# Substitutions in a minibinder against a Capnocytophaga leucine-rich repeat protein

The target is a leucine-rich repeat domain-containing protein from Capnocytophaga.

Target sequence: MKKYVLNQERNTLLKWLDHSSNIVDMQKDTFLKDITIIGECAFLDCITLEEVILPNKLTTIKHGAFLGCQKLTKIHIPDSVTQWEFSAFLCCESLDFSTLPKRIIETKLNQTIDMPDFIERLLYERINF

Starting binder sequence: MSKQEVMNRQIKEIVRKVAENFSKEEIRKLIEILEEVVDELGGDEMNKKMFVLGLIVLLRRQL

All structures and binding outcomes here are predictions from modeled complexes, not measurements.

## M7→Y, I11→T, K48→P and L53→F

Predicted affinity after these four substitutions stands far below that of the starting design. Y7 adds a hydrogen bond to the target's I113 backbone, but T11 loses isoleucine's packing against target L90 and C91. P48 leaves target M115 and F118, and F53 trades target L67 for C41. Lost hydrophobic packing and a proline in helix 3 are both plausible causes.

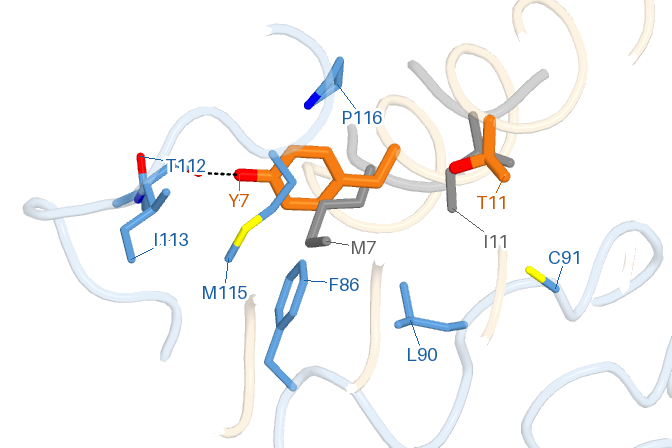
M7→Y and I11→T near target F86, L90, C91 and I113, with old side chains gray, new ones orange and target residues blue. Throughout, dashed lines are the polar contacts of just the one model drawn; the text follows the consensus of the predictions, so the two can differ.

## Q10→H, I33→V, M46→L and L58→K

This variant is predicted to bind less avidly than the starting design. K58 gains a salt bridge to target E93, while H10 and V33 keep their partners. However, L46 loses target E40, and binder L53 lets go of target L44 and L67, which may outweigh the new charge pair.

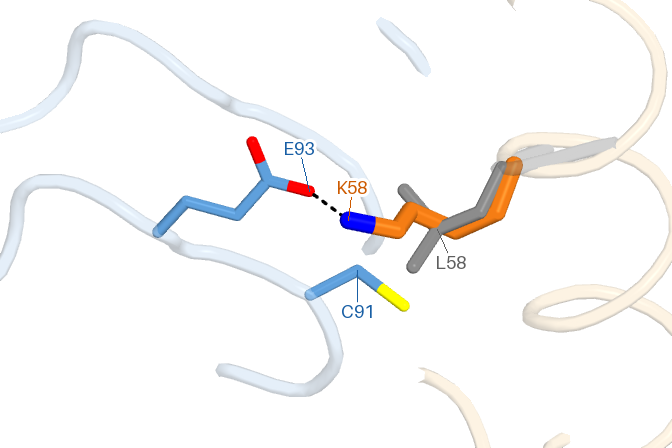
L58→K beside target C91 and E93.

## I11→V, I33→A, M50→R and V52→L

Given these substitutions, the binder is expected to bind far worse. No reliable docking emerges, so the new contacts are unknown. My suspect is M50→R, which puts a charge where methionine nestled among target E40, C41, H63 and S87.

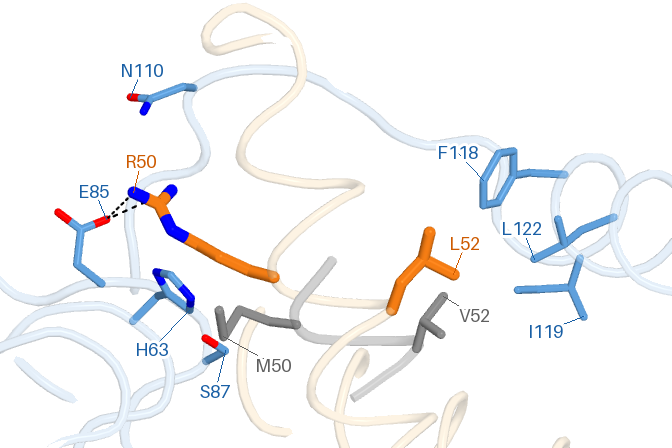
M50→R and V52→L with target H63, S87, F118 and I119.

## K48→D and V57→Y

Computed against the starting design, K48→D with V57→Y is strongly negative for binding. The short D48 retains target F118 but loses M115, and Y57 moves from target L67 to L44 and D45. Helix 2 also loses contacts with target L122 and R126, suggesting that the binder sits differently.

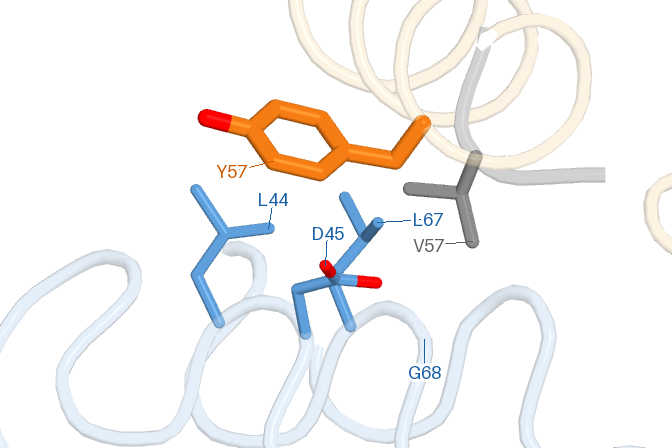
V57→Y near target L44, D45 and L67.

## N47→G

Swapping in N47→G is predicted to leave an about equally good binder, and it is not kept. Asparagine rested on target F86, whereas glycine only grazes target Q111 and M115. That F86 contact appears dispensable.

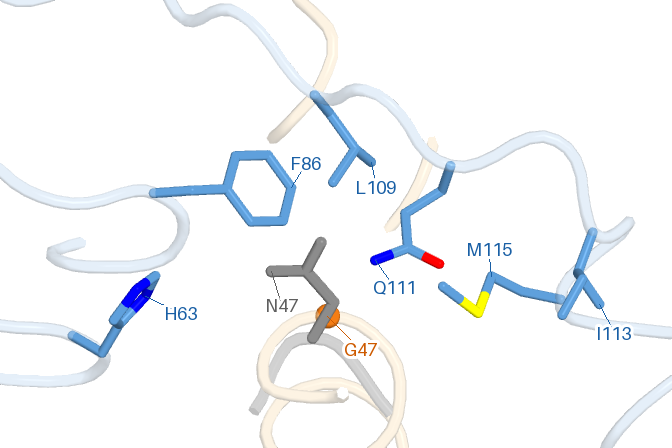
N47→G near target F86, Q111 and M115.

## N8→F, K48→R, F51→Q and G54→N

Put simply, this set is expected to make the binder stick far less tightly. There is no trustworthy complex to inspect. F51→Q removes a ring from target M115 and I119, N8→F forfeits a hydrogen bond to the target's C91 backbone, and G54→N adds bulk near target L67 and C91. Any of these could matter.

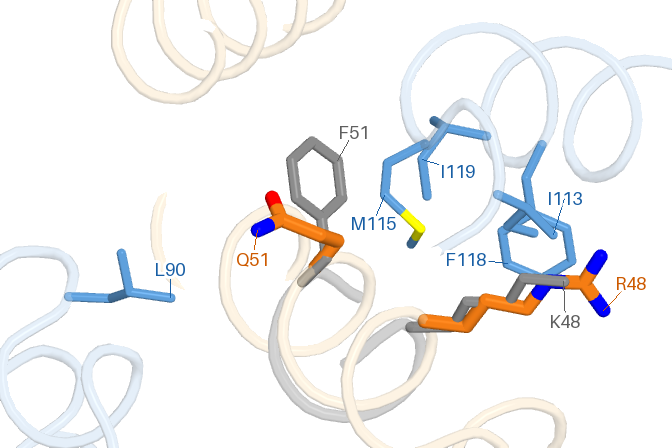
K48→R and F51→Q with target M115, F118 and I119.

## K49→I

Modeled affinity after K49→I falls below that of the starting design. Lysine only brushed target E40, and isoleucine finds no lasting partner. Binder L53 also loses target L44 and L67. I infer that a positive charge beside the glutamate helps position helix 3.

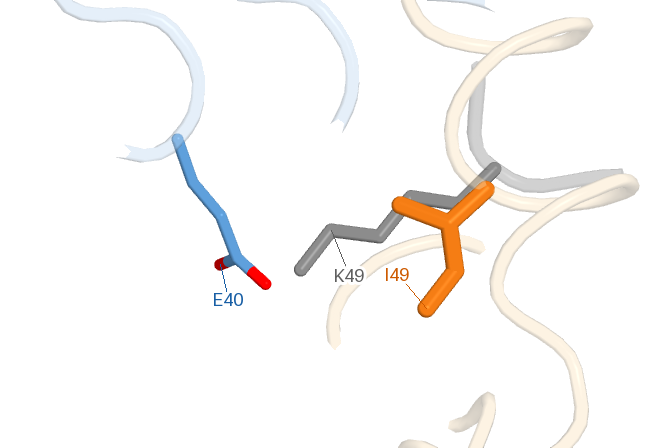
K49→I near target E40.

## F22→Q

The F22→Q variant is predicted to bind more avidly than the starting design, and becomes the best design so far. Neither side chain at this loop position holds a steady target contact. Binder V52 now packs against target F118, but the contacts do not really explain the gain.

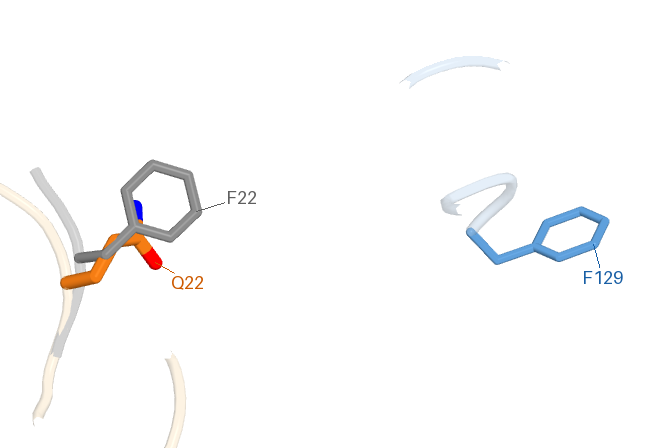
F22→Q with target F129.

## E40→K and L55→M

If given E40→K and L55→M, the binder is expected to bind about as well as the best design so far, which stays unchanged. M55 covers target I119 as leucine did. Binder K40 replaces a salt bridge to target R126 with a like-charge encounter, so that bridge seems inessential, unless methionine compensates.

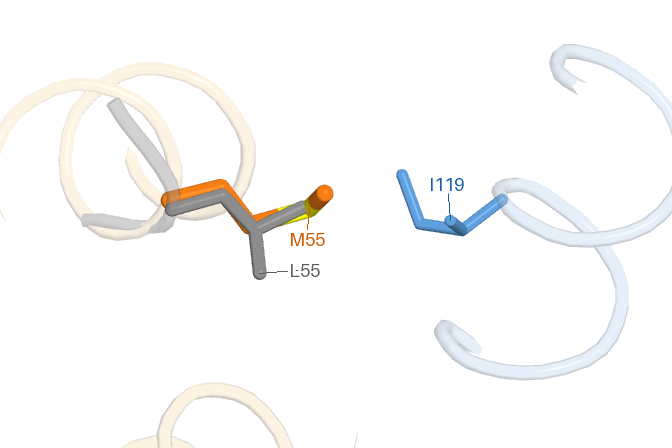
L55→M beside target I119.

## L34→R and L53→F

The computed effect of L34→R with L53→F, relative to the best design so far, is strongly negative. R34 gives up a glancing contact with target L122. F53 packs more fully against target C41 and L67, yet binder Q10 and K48 lose target P116 and M115. The ring may push the binder out of place, or arginine may disturb its helical bundle.

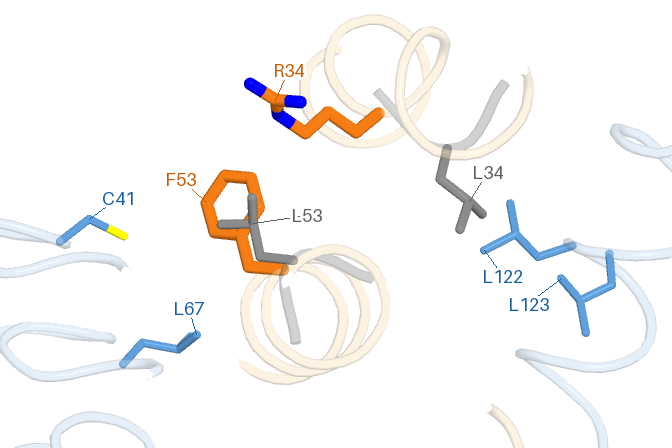
L34→R and L53→F with target C41, L67, L122 and L123.

## M50→F and L58→F

Introducing M50→F and L58→F is expected to leave a much weaker binder. F50 keeps most of methionine's neighbors but exchanges target L67 for G64, while F58 extends from target C91 to E93. Contacts are gained elsewhere too, so they offer little explanation. Rigid rings may simply fit less well.

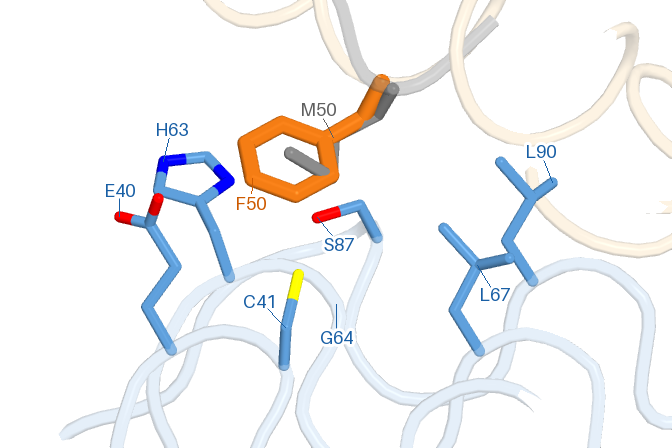
M50→F among target C41, H63, G64, L67 and S87.

## V57→F and L58→Y

In short, V57→F with L58→Y is predicted to make the binder stick less tightly. F57 leaves target L67 for G68, Q70 and C91, and Y58 hydrogen-bonds to target E93. Meanwhile binder R61 loses its salt bridge to target D45 and its hydrogen bond to the G68 backbone. The rings probably displace this arginine.

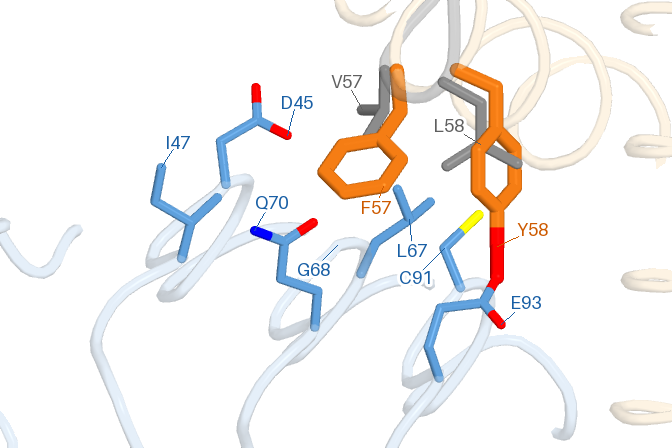
V57→F and L58→Y near target D45, G68, Q70 and E93.

## N8→D

Predicted affinity after N8→D stands about level with that of the best design so far, and the substitution is not kept. Both side chains hydrogen-bond to the target's C91 backbone, so an oxygen acceptor in helix 1 seems sufficient, charged or not.

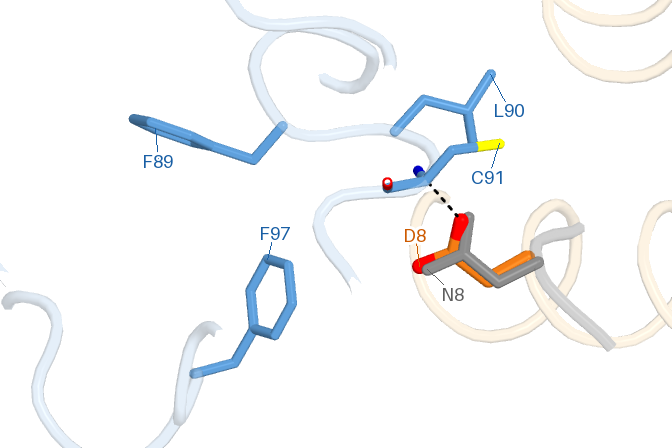
N8→D near target L90 and C91.

## V57→P

The V57→P variant is expected to bind far less avidly than the best design so far. Valine packed against target D45 and L67, but proline only skims D45. Binder I11 and L58 lose target C91, and R61 loses its D45 salt bridge. Proline lacks a backbone NH and probably distorts helix 3.

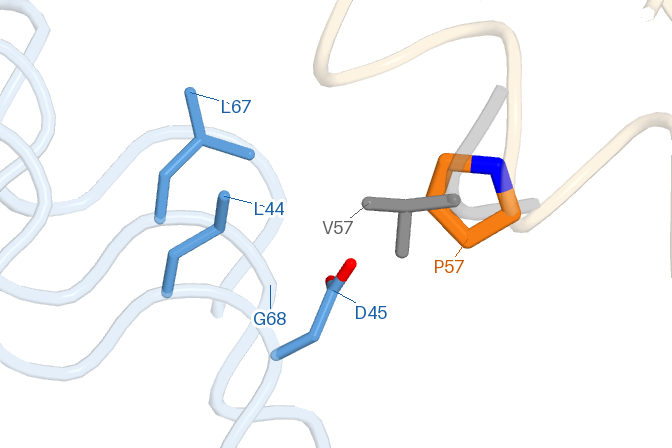
V57→P near target D45 and L67.

## Q4→V, I11→S, L53→S and L58→R

With these substitutions, the binder is predicted to bind worse than the best design so far. V4 stays in the target's hydrophobic patch but loses F86 and glutamine's backbone hydrogen bonds. S11 abandons target L90 and C91, S53 scarcely reaches target L67, and binder K49 loses a salt bridge to target E40. R58 pairs with target E93, apparently without making up the losses.

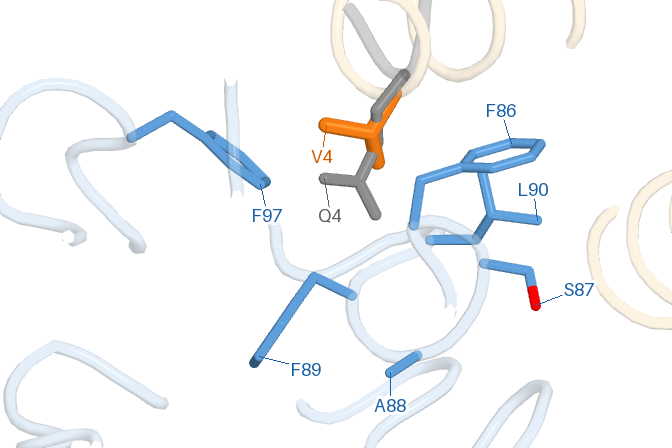
Q4→V beside target F86, F89, L90 and F97.

## Q4→L and K48→R

Computed against the best design so far, Q4→L with K48→R is positive for binding, and both are carried forward. L4 surrenders glutamine's backbone hydrogen bonds but packs against target F86, F89, L90 and F97. R48 retains target M115 and F118, though it approaches the like-charged R121. Leucine's fit to this greasy patch is the likelier source of the gain, but neither substitution is tested alone.

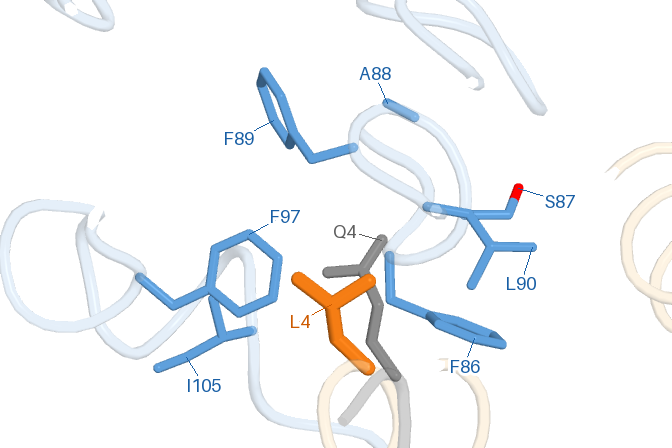
Q4→L among target F86, F89, L90, F97 and I105.

## N8→D, I14→M, E26→Q and N47→D

Swapping in these four is predicted to yield a stronger binder, and all are kept. M14 lies across target P116 and I119, where isoleucine only grazed I119. D8 keeps its hydrogen bond and adds target F97, D47 still rests on target F86, and Q26 has no steady target contact. Since N8→D alone makes little difference, methionine's reach is an attractive, unproven explanation.

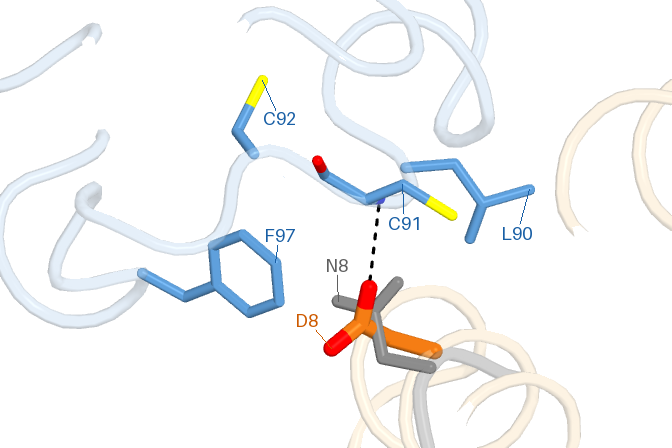
N8→D near target C91 and F97.

## The final design

The best design overall carries Q4→L, N8→D, I14→M, F22→Q, E26→Q, N47→D and K48→R. It is predicted to bind far better than the start, with a confidently modeled interface.

Final binder sequence: MSKLEVMDRQIKEMVRKVAENQSKEQIRKLIEILEEVVDELGGDEMDRKMFVLGLIVLLRRQL

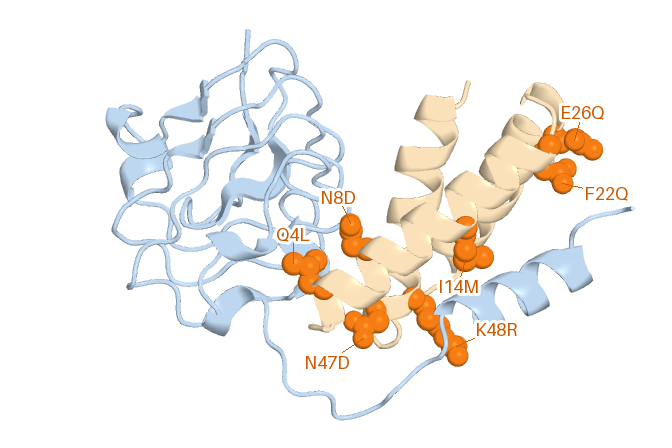
The final complex, with the target pale blue, the binder pale orange and side chains that differ from the start as orange spheres.

## What this target wants from a binder

The predictions favor a largely hydrophobic face built from helices 1 and 3. Binder L4 fills the target's patch around F86, F89 and F97, I11 covers target L90 and C91, and M14 and F51 meet target I119. Flexible M50 fits among target C41, H63, L67 and S87, while aliphatic V57 and L58 cover target L67 and C91.

Polar groups are favored at particular spots: asparagine or aspartate at binder position 8 for the target's C91 backbone, lysine at 49 near target E40, and arginine at 61 for target D45. Position 48 appears to suit a long lysine or arginine lying on target M115 and F118. Glutamine is preferred to phenylalanine at 22, and position 47 seems tolerant.

The predictions argue against proline in helix 3 and isoleucine at 49. They also disfavor smaller residues at 11, aromatic rings at 50, 53, 57 and 58, and replacing L58 to reach target E93, although that evidence comes entirely from combined substitutions.